User: I have a minibinder against legumain, an asparaginyl peptidase. How does it sit?

Target sequence: MNKTRRNKCYDMFTGHQYNVIVFWCGHGGWNRLAWGDNTIKGKDVRGILAAMHNVGRYRRMLFVIDACYSGSIGEACLGLPGVLFVTAANADEPSKADKKGIDMGVWLSNGFARAFHETVDERPDITLRDLYYILARNTVGSHATIYNAECYGNLFHLTMGEYLNR

Starting design: MEELMKLKKIEVDGTTFLVELKLLARDDENVLIAYAKDDDDNFYEIRIRDDGGKYTTEKERLN

Computed backbone of the complex, before any changes:
Amino acid sequence: MNKTRRNKCYDMFTGHQYNVIVFWCGHGGWNRLAWGDNTIKGKDVRGILAAMHNVGRYRRMLFVIDACYSGSIGEACLGLPGVLFVTAANADEPSKADKKGIDMGVWLSNGFARAFHETVDERPDITLRDLYYILARNTVGSHATIYNAECYGNLFHLTMGEYLNR
Amino acid sequence: MEELMKLKKIEVDGTTFLVELKLLARDDENVLIAYAKDDDDNFYEIRIRDDGGKYTTEKERLN
Repeated sequence: MNKTRRNKCYDMFTGHQYNVIVFWCGHGGWNRLAWGDNTIKGKDVRGILAAMHNVGRYRRMLFVIDACYSGSIGEACLGLPGVLFVTAANADEPSKADKKGIDMGVWLSNGFARAFHETVDERPDITLRDLYYILARNTVGSHATIYNAECYGNLFHLTMGEYLNR
Repeated sequence: MEELMKLKKIEVDGTTFLVELKLLARDDENVLIAYAKDDDDNFYEIRIRDDGGKYTTEKERLN
């Protein structure tokens, strides 16, 4: 799924034993993702992802989180098999994904989501390592971070092509 | 389908579930797959077919 910008973050899911991209864009807090009046805690994200993997709902998952303190979700989920977390912020910092300009139509994105979409559209076979480098270079006001690579695979060889070839 | 994409809780057969993750099925744009938990930390996959506002649901416990 290449649609991730409009309003709410949407995920692409391929059913059974497939590679899945989850793109979350929204407001976050330390160790939780928030939307409206609800929060989803890191432990609950961890629990559902573990359960999904145990029954074969994904082989590999790329979990991209553009939210404040999004690294704290990555930290809560360390050890999950097959999941790579790419977050717009480390565990101790806000992301600028929620920053707004004064002018209509000037939602000043932090560069993370834009860099992700533009890079993947232009280089659908980019390695995950090179994608991360581009995200890190183009993210403003926070530090793009990777979590759980040791349970995922070799980022120098694995590419976005695993998620985008249909 | 837009209304389903906004749900944070789903009631199925009189039981209310807190949605953790919502995904669209890859091969069927009319199916929403919701992943949810109950108050006892049981995890569920809920498949919701939206046929022009008419819904059918199937639930499967994952753990």

Model: Its strands lie across a target helix, with binder Leu21, Tyr35, Phe43 and Leu62 covering the patch around target Ile48, Ala51 and Met52. Binder Lys8 and Lys22 touch target Trp35, and salt bridges reach target Asp44 and Arg57. All structures and binding outcomes here are predictions, with no experiment behind them.

User: The first mutant changes binder Glu20 to Gln, Leu21 to Lys and Glu60 to Ala. Glu20 sits by target Asp44 and Ile48, Leu21 touches target Met52, and Glu60 pairs with target Arg57. Verdict?

Model: Predicted to be detrimental. No reliable pose emerges, perhaps because a hydrophobic contact and a salt bridge go together.

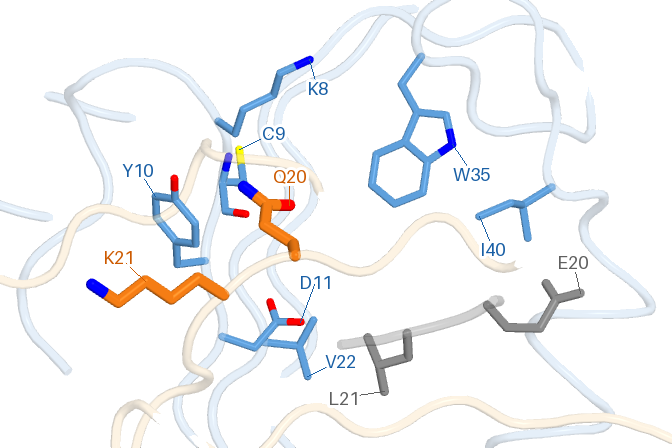
Glu20 to Gln and Leu21 to Lys, overlaid on the starting pose near target Tyr10, Trp35 and Ile40, with old side chains gray, new ones orange and target residues blue. Each close-up shows one of several predicted models, with close polar atoms joined by dashes; the discussion ignores those that don't recur across predictions.

User: Does Leu18 to Gln with Asn63 to Asp outperform the start? Neither original residue keeps a steady contact.

Model: No, it is predicted to underperform. Its placement is uncertain, and the contacts don't explain why.

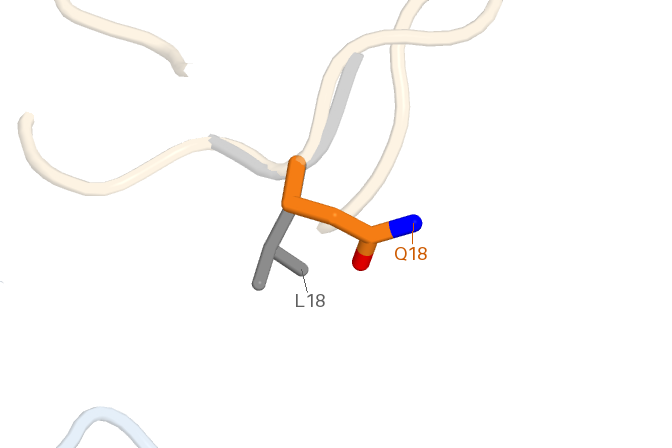
Leu18 to Gln on the starting pose, with no target residue close enough to draw.

User: Is Lys8 to Trp with Ala36 to Tyr favourable or unfavourable? Lys8 touches target Trp35, and Ala36 grazes target Ile48.

Model: Unfavourable in the prediction, with no dependable pose. The added bulk may not fit.

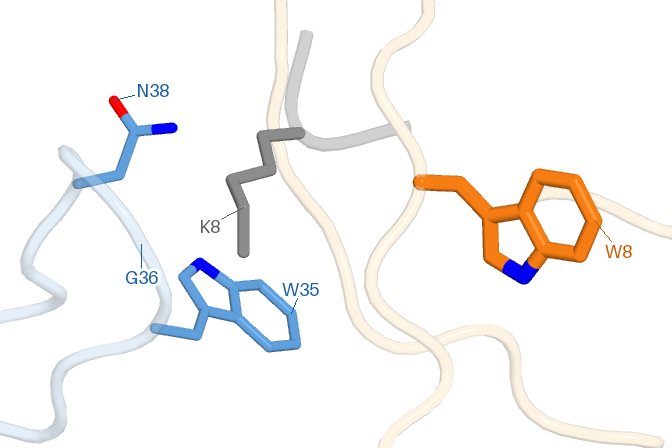
Lys8 to Trp on the starting pose, near target Trp35 and Asn38.

User: Verdict on Ala36 to Leu, Phe43 to His and Arg47 to His? Ala36 grazes the target helix, Phe43 covers its Gly47, Ile48 and Ala51, and Arg47 has no steady partner.

Model: Detrimental, as modelled. The binder doesn't settle, possibly because histidine is too polar for that patch.

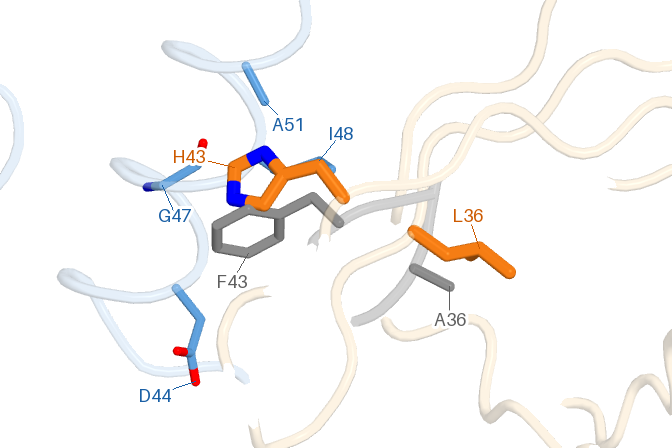
Phe43 to His and Ala36 to Leu on the starting pose, by target Gly47, Ile48 and Ala51.

User: Glu45 pairs with target Arg57, and Leu62 touches target Ala51 and Met52. Does Glu45 to Leu with Leu62 to Asp beat the start?

Model: No, it is expected to do worse and has no clear pose. It plausibly suffers from losing a salt bridge and putting charge against nonpolar surface.

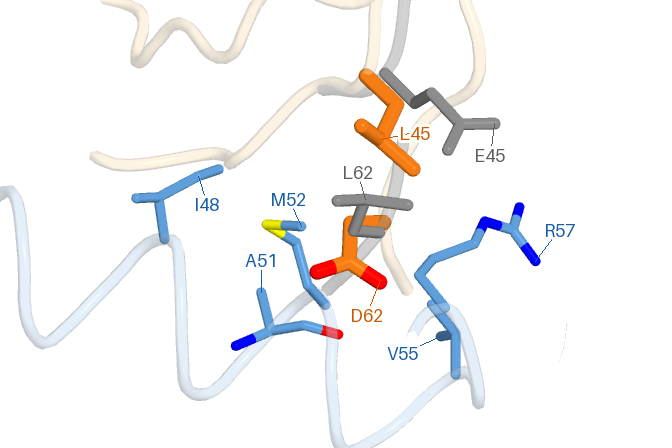
Leu62 to Asp and Glu45 to Leu on the starting pose, by target Ala51, Met52 and Arg57.

User: Is Lys8 to Pro, Lys22 to Ile and Leu23 to Trp favourable or unfavourable? Both lysines touch target Trp35, and Leu23 touches target Asp11.

Model: Strongly favourable in the prediction, so all three edits enter the working design. Pro8 meets target Trp35 and Asn38, Ile22 keeps the Trp35 contact, and Trp23 reaches target Cys9, Val20 and Met52. Binder Val19 also joins at target Trp35, as does a backbone hydrogen bond from binder Lys6. Better nonpolar packing probably helps, though no edit can be singled out.

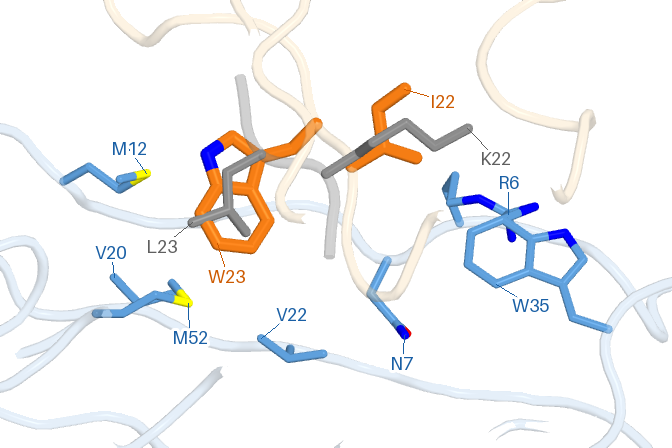
Leu23 to Trp and Lys22 to Ile among target Val20, Trp35 and Met52.

User: Verdict on Ile22 to Gln, Tyr35 to Trp and Ala36 to Ile? Ile22 touches target Trp35, Tyr35 covers target Ile48 and Met52, and Ala36 grazes that isoleucine.

Model: Predicted to be very detrimental. The pose becomes unreliable, perhaps through crowding at the helix and weaker nonpolar packing.

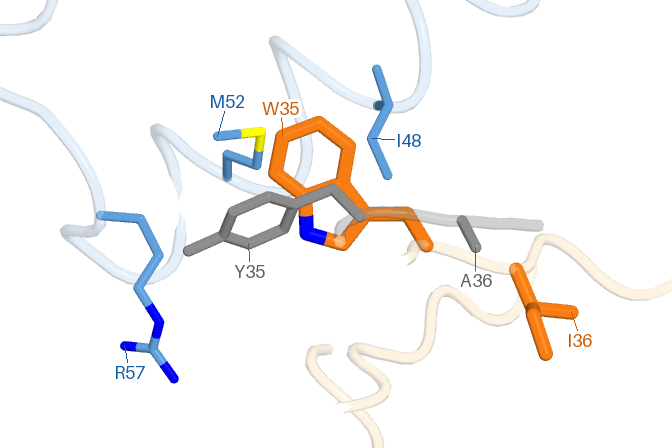
Tyr35 to Trp and Ala36 to Ile on the earlier pose, by target Ile48 and Met52.

User: Does Ile22 to Tyr, Arg26 to Ile and Ala36 to Tyr outperform the working design? The old residues meet target Trp35, Met12 with Phe13, and, lightly, Ile48, respectively.

Model: No, it is predicted to fall far short, without a trustworthy pose. The tyrosines may be too large.

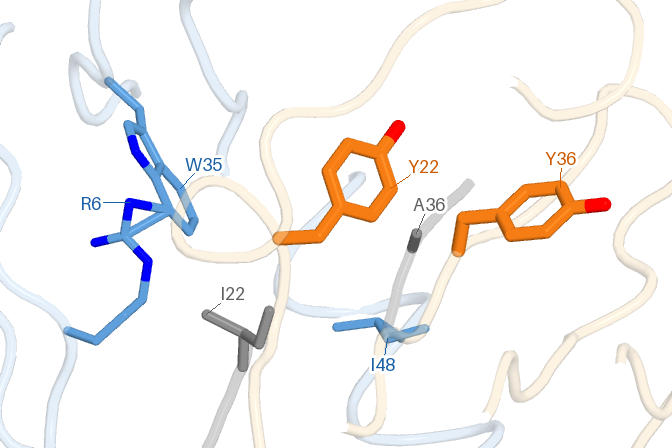
Ile22 to Tyr and Ala36 to Tyr on the earlier pose, by target Trp35 and Ile48.

User: Is Tyr35 to Ile with Phe43 to Lys favourable or unfavourable? Both rings rest on the target helix around Ile48.

Model: Strongly unfavourable, as computed. No firm placement remains, probably because the patch loses its aromatic cover and faces a charge.

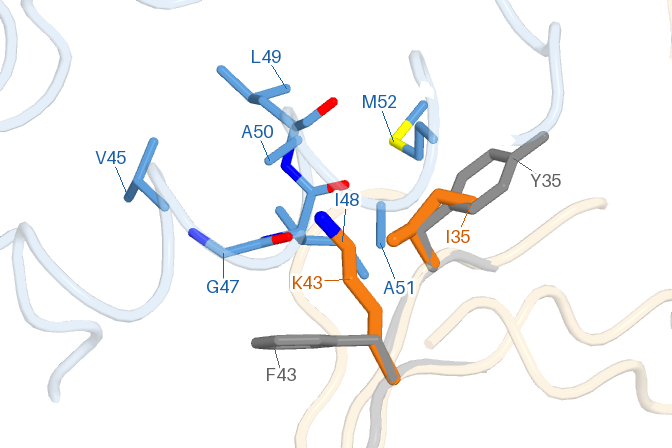
Phe43 to Lys and Tyr35 to Ile on the earlier pose, against target Ile48, Ala51 and Met52.

User: Verdict on Glu20 to Asp, Phe43 to Met and Leu62 to Phe? Glu20 now touches target Ile40, Asp44 and Ile48, while the others share target Ala51.

Model: Very detrimental in the prediction, with no settled pose. Aspartate keeps the charge near target Asp44 while offering less carbon for packing, and the nonpolar swaps may fit poorly.

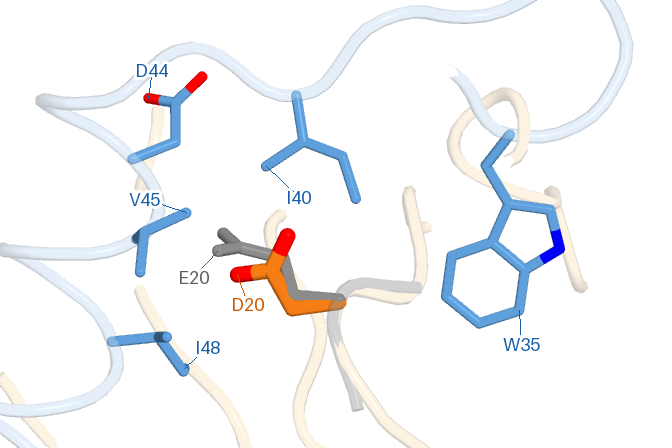
Glu20 to Asp on the earlier pose, near target Ile40, Asp44 and Ile48.

User: Does Met5 to Phe, Pro8 to Lys and Leu18 to Met beat the working design? Met5 grazes target Trp35, Pro8 touches it and target Asn38, and Leu18 also meets Asn38.

Model: No, it is predicted to underperform. Phe5 has no steady partner, Lys8 keeps only target Trp35, and Met18 just brushes target Asn38, Thr39 and Ile40. Binder Tyr35 gains target Arg57, but the Lys6 hydrogen bond goes, along with Val19's contact and Leu21's with target Phe63. Those losses probably dominate.

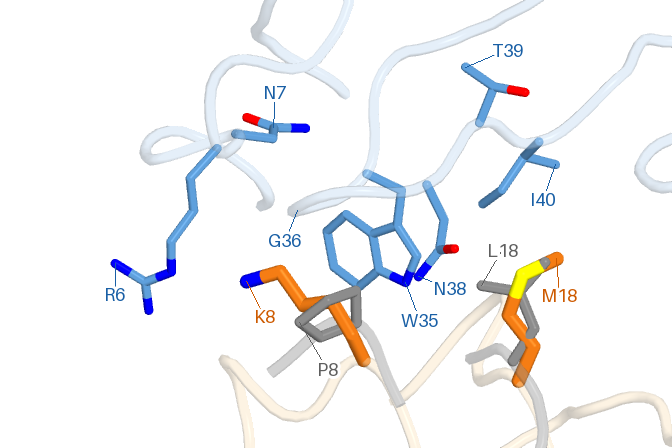
Pro8 to Lys and Leu18 to Met near target Trp35, Asn38 and Ile40.

User: Is Lys6 to Phe, Ala36 to Glu and Tyr44 to Arg favourable or unfavourable? Lys6 makes the backbone hydrogen bond to target Trp35, and the others graze target Ile48.

Model: Predicted to be strongly unfavourable. The pose is uncertain, and new charges near that isoleucine may contribute.

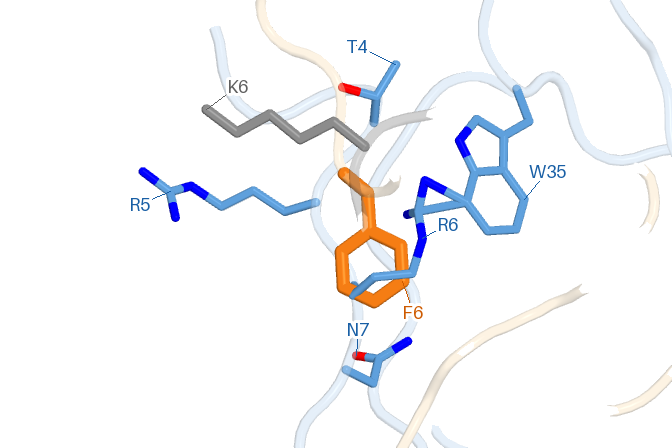
Lys6 to Phe on the earlier pose, near target Arg6 and Trp35.

User: Verdict on Leu18 to Val, Val19 to Ile and Ile22 to Leu? Leu18 touches target Asn38, and the others touch target Trp35.

Model: Detrimental, as modelled. Ile19 and Leu22 keep their partner, but Val18 hardly reaches its own, and the Lys6 hydrogen bond disappears. Exact shape seems to matter here.

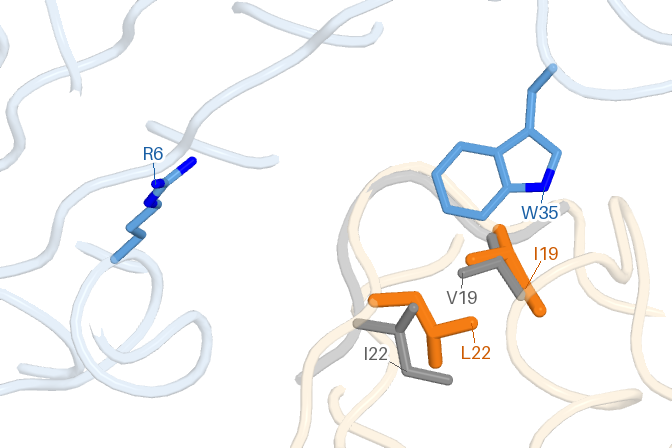
Ile22 to Leu and Val19 to Ile beside target Arg6 and Trp35.

User: Does Pro8 to Lys, Leu18 to Lys and Lys37 to Tyr outperform the working design? Pro8 touches target Trp35 and Asn38, Leu18 touches Asn38, and Lys37 meets target Asp44.

Model: No, it is expected to do far worse and finds no convincing pose. Losing both the proline's packing and the positive charge beside that aspartate could explain it.

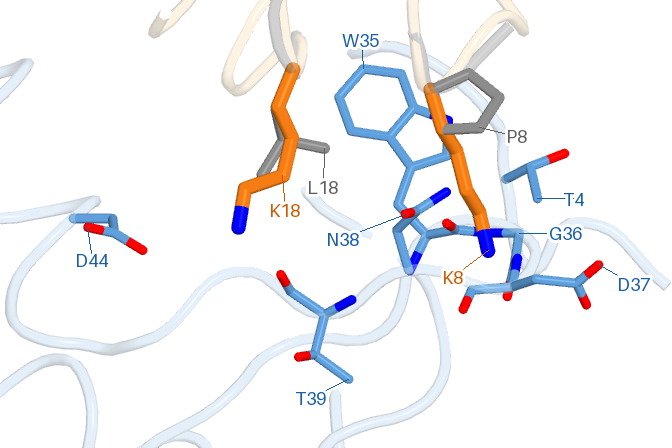
Pro8 to Lys and Leu18 to Lys on the earlier pose, near target Trp35 and Asn38.

User: Is Pro8 to Thr, Glu20 to Asp and Arg26 to Tyr favourable or unfavourable? Their current target partners include Trp35, Ile40 and Phe13, respectively.

Model: Strongly unfavourable in the prediction, with no reliable placement. Both proline loss and Asp20 recur from earlier setbacks, so either could contribute.

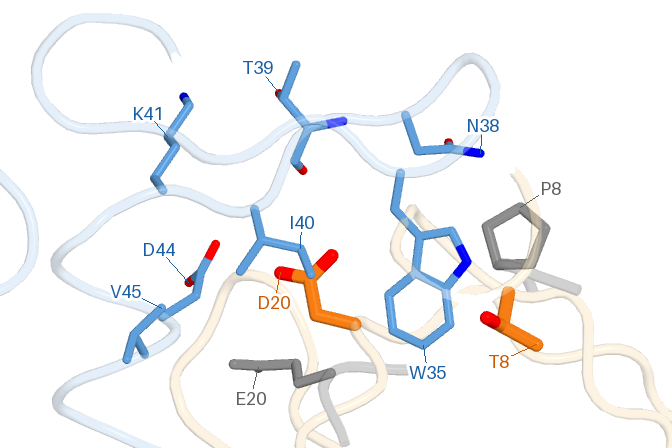
Glu20 to Asp and Pro8 to Thr on the earlier pose, near target Trp35, Ile40 and Asp44.

User: Verdict on Leu18 to Gln with Glu20 to Phe? Leu18 touches target Asn38, and Glu20 lies against target Ile40, Asp44 and Ile48.

Model: Predicted to be beneficial, and both edits join the working design. Gln18 keeps its contact and hydrogen-bonds to the target Thr39 backbone. Phe20 keeps the same neighbours, likely suiting the isoleucines and removing repulsion, though binder Leu21 loses target Phe63. Gln18 appeared in an earlier setback, so its value may depend on context.

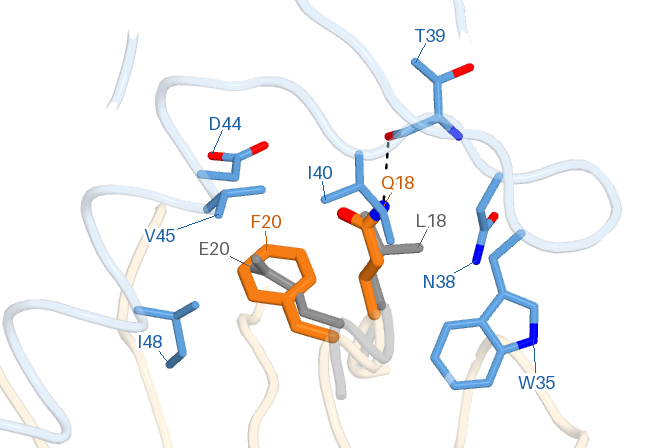
Glu20 to Phe and Leu18 to Gln near target Thr39, Ile40, Asp44 and Ile48.

User: Does Lys6 to Glu, Phe20 to Leu and Asn63 to Asp beat the working design? Lys6 hydrogen-bonds to target Trp35, Phe20 covers target Ile40, Asp44 and Ile48, and Asn63 has no steady partner.

Model: Yes, it is predicted to outperform it, and all three edits stay. Glu6 keeps the backbone bond, Leu20 keeps the same neighbours, and Asp63 remains free. Binder Leu21 regains target Phe63, perhaps because the smaller Leu20 lets the strand settle.

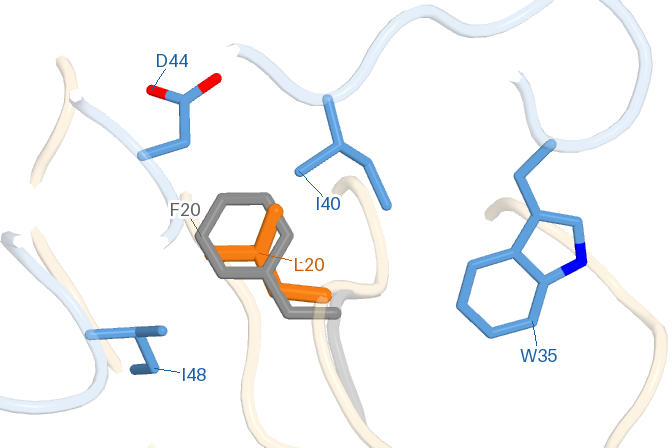
Phe20 to Leu among target Trp35, Ile40, Asp44 and Ile48.

User: Which design is best overall, and what does this target want?

Model: That last mutant, with a confidently modelled interface and far better predicted binding than the start.

Final design: MEELMELPKIEVDGTTFQVLLIWLARDDENVLIAYAKDDDDNFYEIRIRDDGGKYTTEKERLD

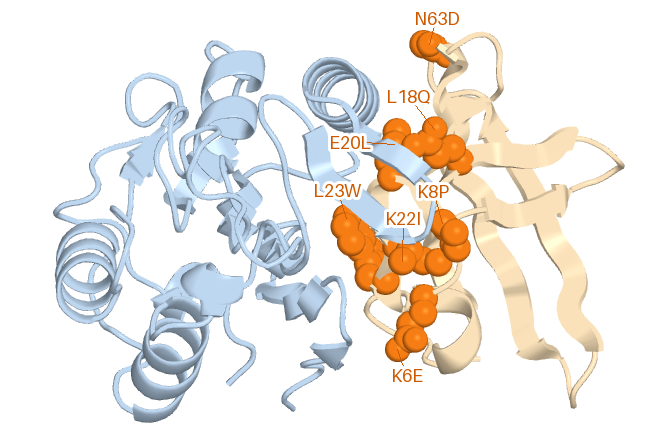
The final complex, target pale blue and binder pale orange, with side chains changed from the start as orange spheres.

The predictions favor compact nonpolar packing around target Trp35, from binder Pro8, Val19 and Ile22, plus a backbone hydrogen bond from position 6. They favor binder Leu20 against target Ile40 and Ile48, Trp23 against target Val20 and Met52, and Leu21, Tyr35, Phe43 and Leu62 over the helix patch. At the edges, binder Gln18 bonds to the target backbone, Lys37 pairs with target Asp44, and Glu45 and Glu60 pair with target Arg57.

Because edits come in groups, the warnings are inferences: avoid acids at binder position 20, charges on the nonpolar patch, anything larger than Ala36, and replacing Pro8, Ile22 or the rings at 35 and 43.